# Shaping an antibody against a HicA family toxin

The starting design is an antibody Fv modelled against a bacterial HicA family toxin from a type II toxin-antitoxin system.

Target: MRIRNLIAQLEDAGFVLVRTRGDHRIYEYRDATDHHLIAEVTIAGHDPDNAPPYLIREVRDAIEAAGGTWED

Starting design: VH: EVQLVQSGAEVKKPGESLKISCKGSGYTYDFYLIAWVRQMPGKGLEWMGMIVMKNLFERYSPSFQGQVTISADKSITTAYLQWSSLKASDTAMYYCARFERRDPPERIYWGQGTLVTVSS VL: DIVMTQTPLSSPVTLGQPASISCRSSQSVVTRLGNNYLSWLQQRPGQPPRLLIYKASNRASGVPDRFSGSGAGTDFTLKISRVEAEDVGVYYCMQIRQFPYTFGGGTKVEIK

Predicted complex (target, then binder):
Amino acid sequence: MRIRNLIAQLEDAGFVLVRTRGDHRIYEYRDATDHHLIAEVTIAGHDPDNAPPYLIREVRDAIEAAGGTWED
Amino acid sequence: EVQLVQSGAEVKKPGESLKISCKGSGYTYDFYLIAWVRQMPGKGLEWMGMIVMKNLFERYSPSFQGQVTISADKSITTAYLQWSSLKASDTAMYYCARFERRDPPERIYWGQGTLVTVSS
Amino acid sequence: DIVMTQTPLSSPVTLGQPASISCRSSQSVVTRLGNNYLSWLQQRPGQPPRLLIYKASNRASGVPDRFSGSGAGTDFTLKISRVEAEDVGVYYCMQIRQFPYTFGGGTKVEIK
Repeated sequence: MRIRNLIAQLEDAGFVLVRTRGDHRIYEYRDATDHHLIAEVTIAGHDPDNAPPYLIREVRDAIEAAGGTWED
Repeated sequence: EVQLVQSGAEVKKPGESLKISCKGSGYTYDFYLIAWVRQMPGKGLEWMGMIVMKNLFERYSPSFQGQVTISADKSITTAYLQWSSLKASDTAMYYCARFERRDPPERIYWGQGTLVTVSS
Repeated sequence: DIVMTQTPLSSPVTLGQPASISCRSSQSVVTRLGNNYLSWLQQRPGQPPRLLIYKASNRASGVPDRFSGSGAGTDFTLKISRVEAEDVGVYYCMQIRQFPYTFGGGTKVEIK
């Protein structure tokens, strides 16, 4: 699974890129009403790279916490 | 097999409180949400809101925000829909539905419905 | 919010003849991975809804093959190839692409 796939799924679930630090992109999902943080995940690497297993699990867990759909 | 059993029909007066329940059983997956759907007499289906059972995060459709409370007790796999002060316009059938959000095919399991009647 | 528009509102059909129901969404319901998150539900008189079709074209378990779904993006169709008496009820499209999830207004199928 490529990192671009993970980014697409995060954005489809309503996550927003809020910061970039070097090659690390920080994505957040916040409550639409009071804006408190519900889930956060940091993506290391570039879109064409293969995602390591730990990152796939972290993104899936973040999408679950936001009530989004995970696409295998 | 997943089943959703809702609490029984309610007859209430305006201004009264109410909490109805949706108990799940036959659990095989941990990634799901419970939604509440309203159907007013003779009308279509309306999405009210949902709760993510993993972390109890609730979300409401805009027209229901502040009108109802969605909650759950994860230890007994039960979701709730609650009004602090019922109105006659709350008269409707209320369904709960379980949405599995991982692994195709996607599945939706429906409760049998709870009829709520609010009249003077 | 994604608005779902169904046509027709009522579909009286002669037993054994086909029925066709249209659903249009105000925004695309396809994900970047190519999945169309459009479902069709059946509600028989006095019963809760049940899932017929998910991801635009996949029949749910136990749904007869006379039901088929097609379409992509914003335009979707449910077809019943030969309507049976048990098919009487109201059919809803539903998008689960983005919150809030939304239903079409429903199409009543009845035998004439």

Binder residues carry H: (heavy) or L: (light), target residues have no prefix, and numbering is sequential along each chain. Every structure and binding outcome here is computed, not measured.

The heavy chain sits against the target helix carrying Arg60 and Glu64, reaching Tyr29, Ile38 and Thr69. The light chain spans from the helix carrying Asp12 to Glu71 in the target's tail.

## Around the Glu64 helix

The first candidate puts leucine in place of H:Phe57, which rests against Tyr29, Ile38 and Ala66 from CDR-H2. The predicted verdict: destabilizing for binding. No reliable pose emerges, suggesting that this hydrophobic patch needs the broad ring. Phenylalanine stays.

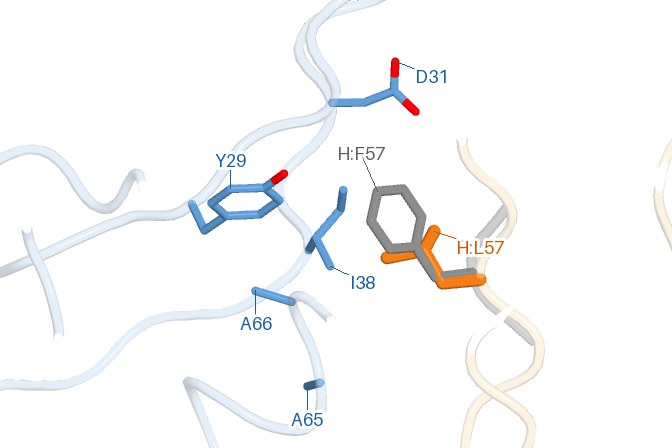
Leucine (orange) in place of H:Phe57 (gray), overlaid on the earlier pose, with target Tyr29, Ile38 and Ala66 in blue. Only one of the repeated predictions is pictured each time, with dashes for its possible hydrogen bonds; some don't hold up in repeat predictions, and the text doesn't count them.

Next comes serine in place of H:Phe31, a CDR-H1 residue lying against Glu64. With it, the binder is predicted to hold the target more firmly. Serine hydrogen-bonds to Glu64, though removing a bulky, greasy ring from beside a charge may matter more. The change carries forward.

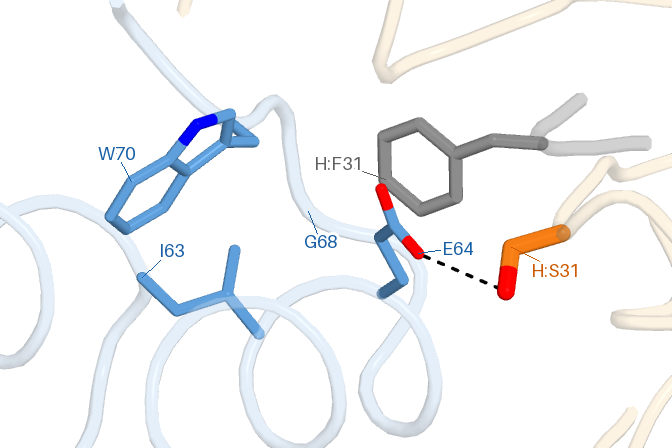
Serine in place of H:Phe31, near Glu64 and Trp70.

Consider asparagine in place of H:Arg102, which forms salt bridges from CDR-H3 to Asp61 and Glu64 while touching the like-charged Arg60. It hurts predicted binding and is dropped. Asparagine only grazes the target, so the salt bridges probably outweigh any repulsion.

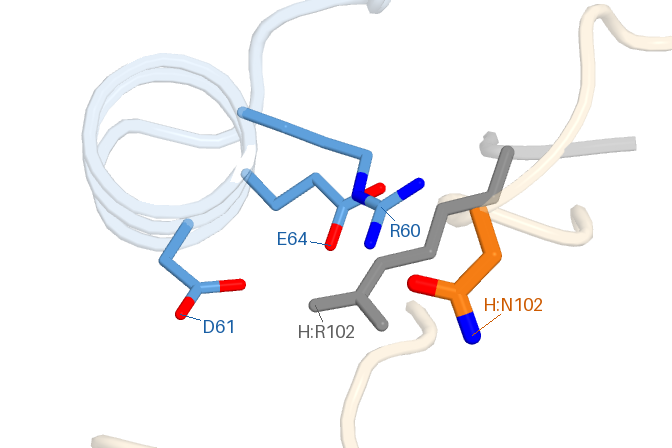
Asparagine in place of H:Arg102, with Arg60, Asp61 and Glu64.

## Along the target's tail

As for histidine in place of L:Asn35, which hydrogen-bonds to Glu71 from CDR-L1, the candidate is predicted to bind far more loosely. It has no dependable pose, perhaps because the larger ring cannot reproduce the amide's bonding geometry. Asparagine stays.

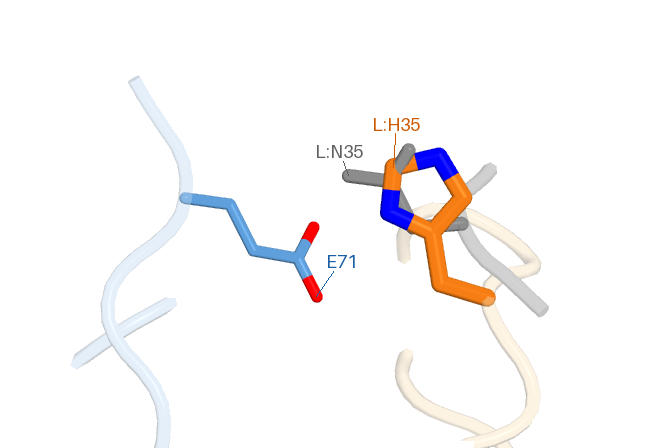
Histidine in place of L:Asn35, beside Glu71.

H:Pro104, in CDR-H3, makes no consistent target contact. If lysine takes its place, binding is expected to fall sharply. The binder's placement becomes uncertain, which lost contacts cannot explain. Proline, which may brace the loop, is kept.

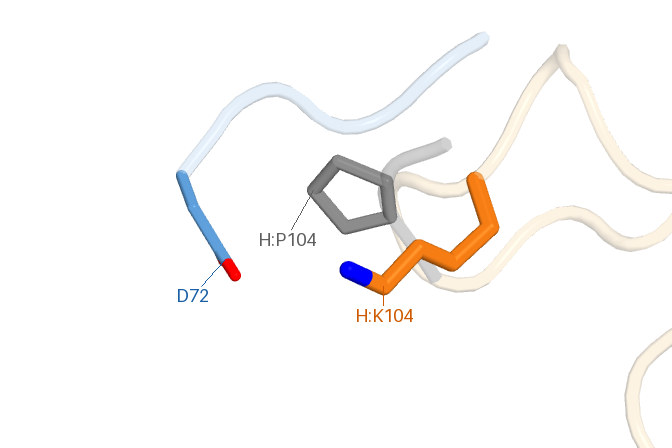
Lysine in place of H:Pro104, with Asp72.

Another candidate has tryptophan in place of L:Tyr37, which leans on Thr69 and Glu71 from CDR-L1. The computed verdict: neutral for binding. Tryptophan touches the same pair, so either aromatic face seems adequate. Tyrosine remains.

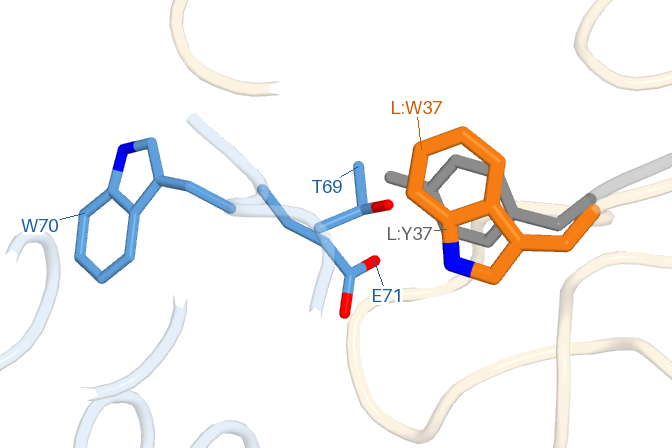
Tryptophan in place of L:Tyr37, with Thr69 and Glu71.

## The acidic patch at Glu11 and Asp12

L:Arg32, in CDR-L1, touches Ala8, forms salt bridges with Glu11 and Asp12, and makes a backbone hydrogen bond to Asp12. With tyrosine in its place, the modelled binder holds far less firmly. No convincing pose remains, possibly because the long, rigid side chain fits poorly. The change is dropped.

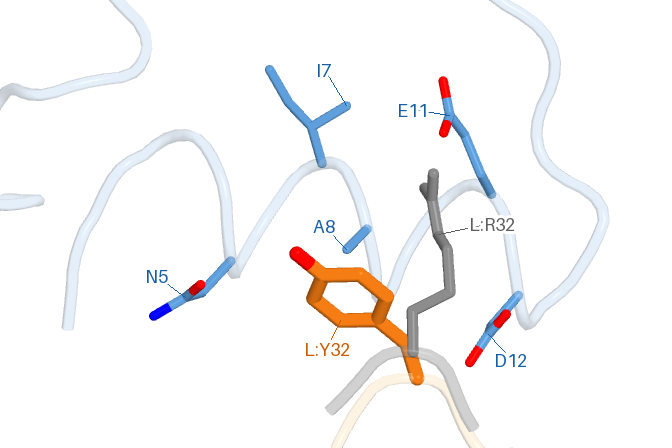
Tyrosine in place of L:Arg32, with Ala8, Glu11 and Asp12.

Now take histidine in place of the same L:Arg32. It leaves predicted binding about unchanged. Histidine loses both salt bridges but keeps the Ala8 contact and the backbone bond to Asp12, suggesting that fit matters more than charge here. Arginine is retained.

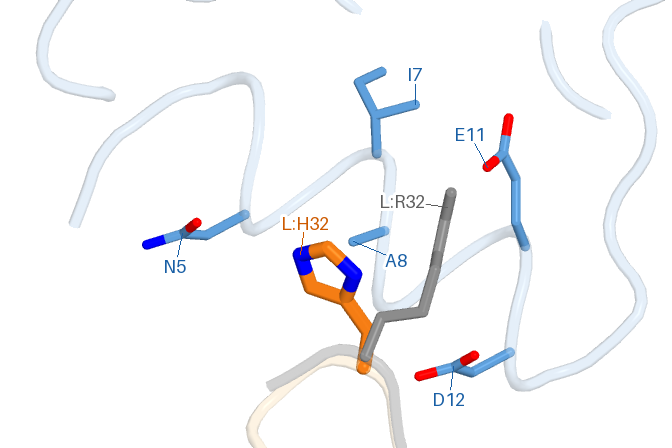
Histidine in place of L:Arg32, with Ala8, Glu11 and Asp12.

## The CDR3 loops and neighbouring CDR-H2

Alanine in place of H:Arg101 alters a CDR-H3 residue that touches and hydrogen-bonds to Thr69. This candidate is predicted to bind far more loosely and is set aside. It lacks a reliable pose; a methyl group probably leaves too much space unfilled.

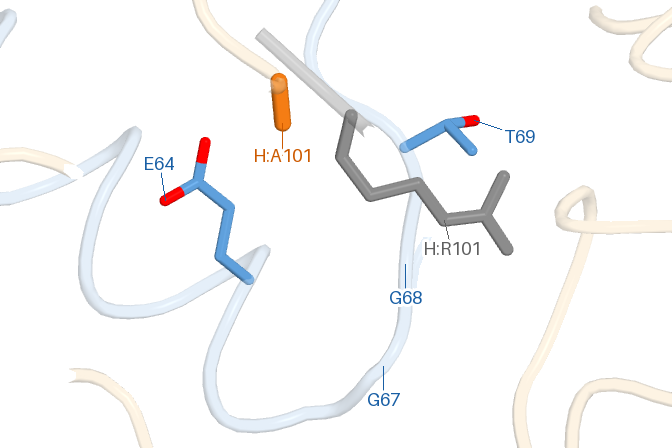
Alanine in place of H:Arg101, with Glu64 and Thr69.

L:Arg97, in CDR-L3, forms a salt bridge with Asp12. If asparagine takes its place, computed binding drops steeply. The pose becomes uncertain, plausibly because a short, neutral amide supplies neither the reach nor the charge. Arginine stays.

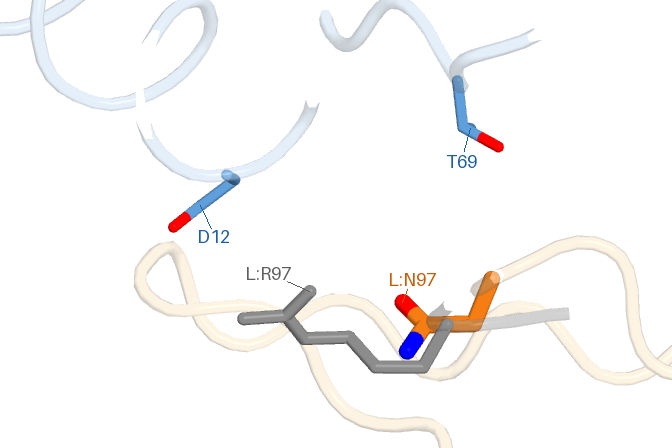
Asparagine in place of L:Arg97, with Asp12 and Thr69.

Next is tyrosine in place of H:Val52, which meets Ala65 from CDR-H2. The predicted verdict: destabilizing for binding. Tyrosine hydrogen-bonds to Asp61 and touches Glu64 and Ala65, but the binder shifts. Although H:Lys54 and H:Arg59 gain contacts, H:Ser31 and H:Asn55 lose their hydrogen bonds and H:Phe57 leaves Tyr29. The bulk seems to cost more than it adds, so valine remains.

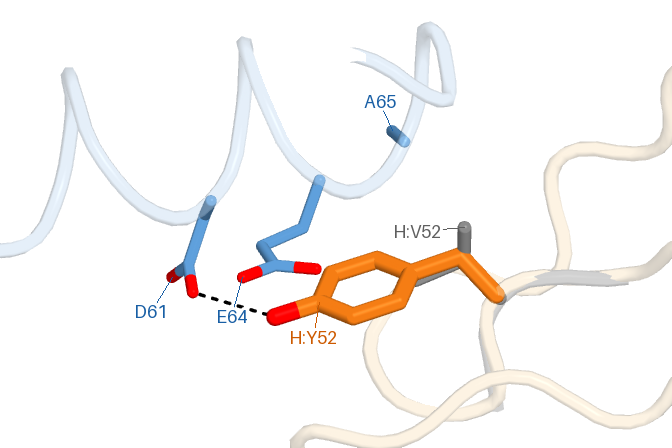
Tyrosine in place of H:Val52 near Asp61, Glu64 and Ala65, with the old binder overlaid on the new pose.

With leucine in place of H:Arg101, the partner of Thr69, the binder is predicted to hold more firmly. Leucine nestles against Glu64 and Gly67, and its backbone hydrogen-bonds to that of Trp70. It likely fills space that alanine cannot while letting the backbones meet. This becomes the best design so far.

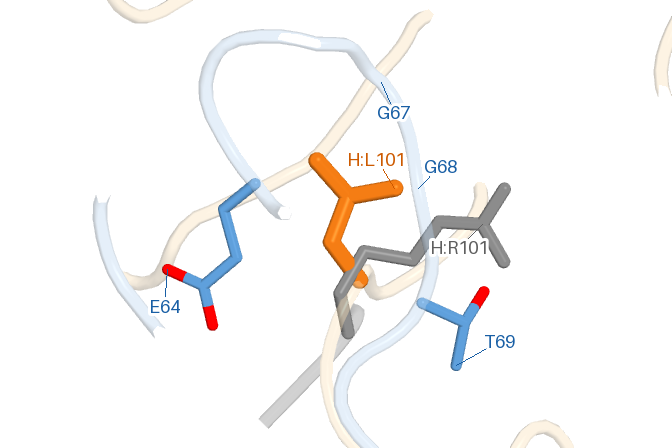
Leucine in place of H:Arg101, with Glu64, Gly67 and Thr69.

Let's look at leucine in place of H:Glu106, a CDR-H3 residue without a lasting target contact. It hurts predicted binding and is dropped. Leucine merely brushes Thr69, while L:Arg32 gains contact with Asp12 and loses a hydrogen bond to Ala8's backbone. The effect may be indirect.

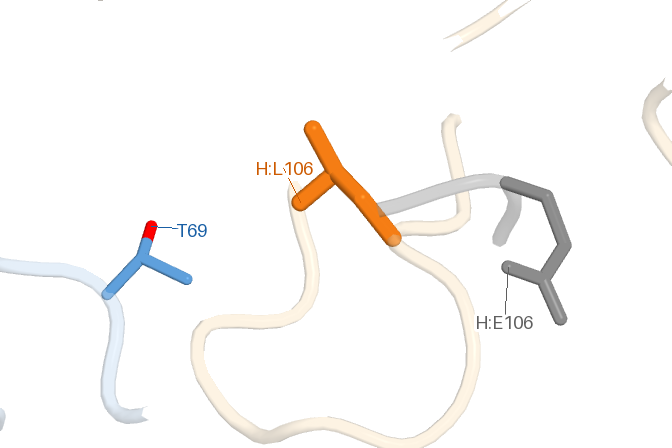
Leucine in place of H:Glu106, near Thr69.

As for threonine in place of H:Asp103, whose backbone pairs with Trp70's, the candidate is expected to bind far more loosely. Threonine loses that bond and only skims Asp72, and L:Arg32 again trades its Ala8 bond for Asp12 contact. Branching near the backbone may distort CDR-H3. Aspartate stays.

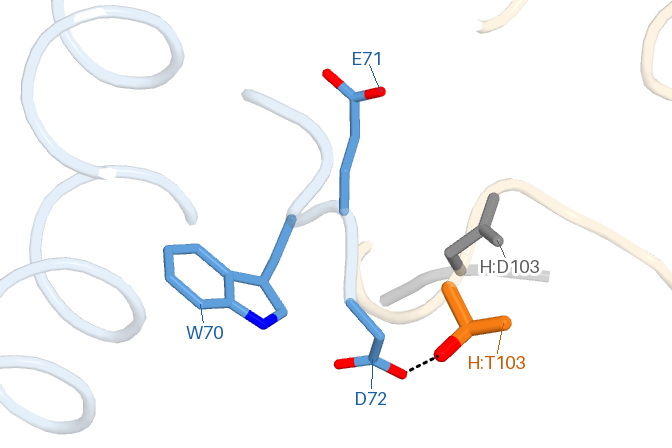
Threonine in place of H:Asp103, with Trp70, Glu71 and Asp72.

L:Phe99, in CDR-L3, has no regular partner on the target. If lysine takes its place, predicted binding goes up. Lysine hydrogen-bonds to Gly67's backbone, probably reaching a carbonyl that phenylalanine cannot satisfy. Elsewhere, H:Lys54 gains a salt bridge with Asp61 and L:Leu33 leaves Asn5. The change carries forward.

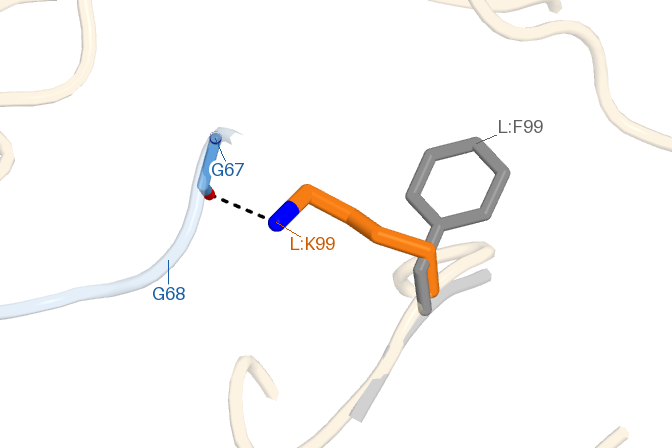
Lysine in place of L:Phe99, with Gly67 and Gly68.

## The heavy chain from Arg60 to Gly67

Glycine in place of H:Ser31 removes the side chain at a position that hydrogen-bonds to Glu64. The computed verdict: neutral for binding. Glycine hardly meets Glu64, but H:Lys54 switches its salt bridge there from Asp61, perhaps compensating. Smallness seems more important than the hydroxyl. Serine is kept.

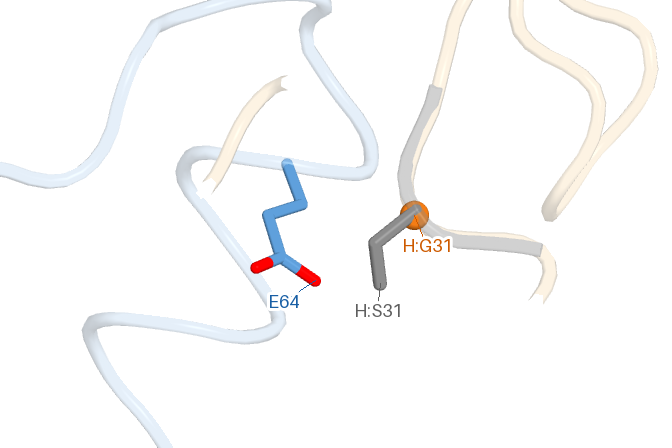
Glycine in place of H:Ser31, beside Glu64.

H:Leu33, in CDR-H1, only grazes Gly67. With proline in its place, the modelled binder holds far less firmly. No trustworthy pose emerges. So light a contact cannot explain this, but proline may disrupt the local backbone. Leucine stays.

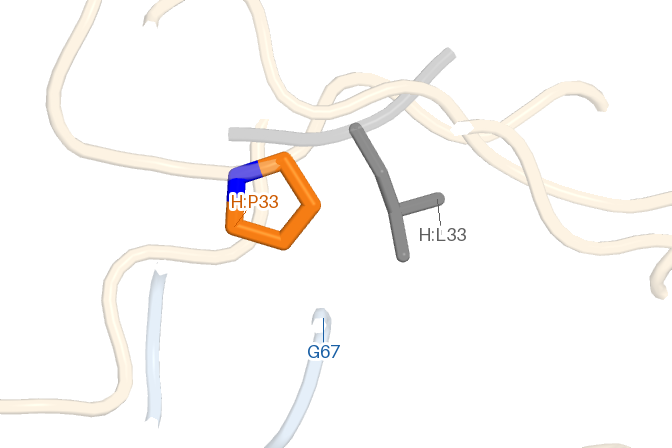
Proline in place of H:Leu33, near Gly67.

Consider tyrosine in place of H:Arg102, which now rests on Arg60 and Glu64 and forms a salt bridge with the latter. It hurts predicted binding and is dropped. Tyrosine touches Arg60 and Trp70 and hydrogen-bonds to Asp72, while L:Arg97 loses its bond to Asp12's backbone. As with asparagine, losing this position's salt bridge probably matters, even though H:Lys54 picks up Glu64.

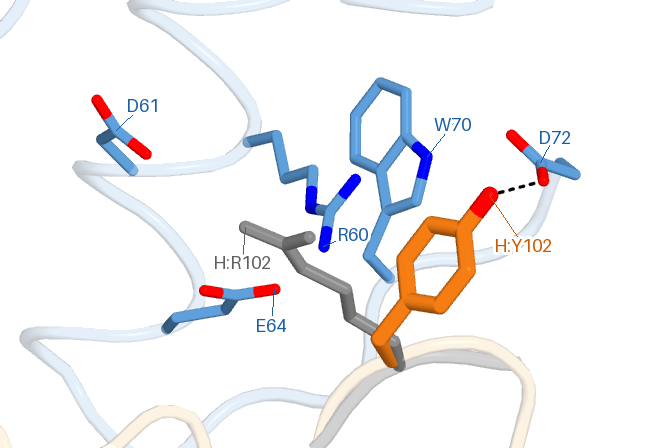
Tyrosine in place of H:Arg102, with Arg60, Glu64, Trp70 and Asp72.

## The whole interface

The best design overall has serine in place of H:Phe31, leucine in place of H:Arg101 and lysine in place of L:Phe99. It is predicted to bind far better than the start, with a confidently modelled interface.

Final design: VH: EVQLVQSGAEVKKPGESLKISCKGSGYTYDSYLIAWVRQMPGKGLEWMGMIVMKNLFERYSPSFQGQVTISADKSITTAYLQWSSLKASDTAMYYCARFELRDPPERIYWGQGTLVTVSS VL: DIVMTQTPLSSPVTLGQPASISCRSSQSVVTRLGNNYLSWLQQRPGQPPRLLIYKASNRASGVPDRFSGSGAGTDFTLKISRVEAEDVGVYYCMQIRQKPYTFGGGTKVEIK

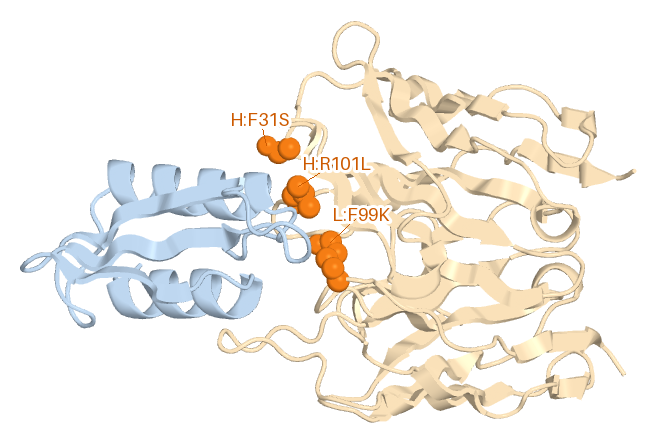
The final complex, with the target pale blue, the binder pale orange and side chains that differ from the start as orange spheres.

The predictions favor a binder that answers this target's acidic residues with arginine at H:102 for Glu64, arginine at L:97 for Asp12, and asparagine at L:35 for Glu71. They also favor bonds to its exposed backbone, from H:Leu101 and H:Asp103 to Trp70 and from L:Lys99 to Gly67.

For shape, they prefer phenylalanine at H:57 over Tyr29 and Ile38, a small residue at H:31 and compact valine at H:52. L:37 accepts tyrosine or tryptophan, and L:32 arginine or histidine. They disfavor tyrosine at H:52 or L:32, alanine at H:101 and proline at H:33. They also favor keeping H:Pro104 and H:Glu106, which may support the binding loop without steadily touching the target.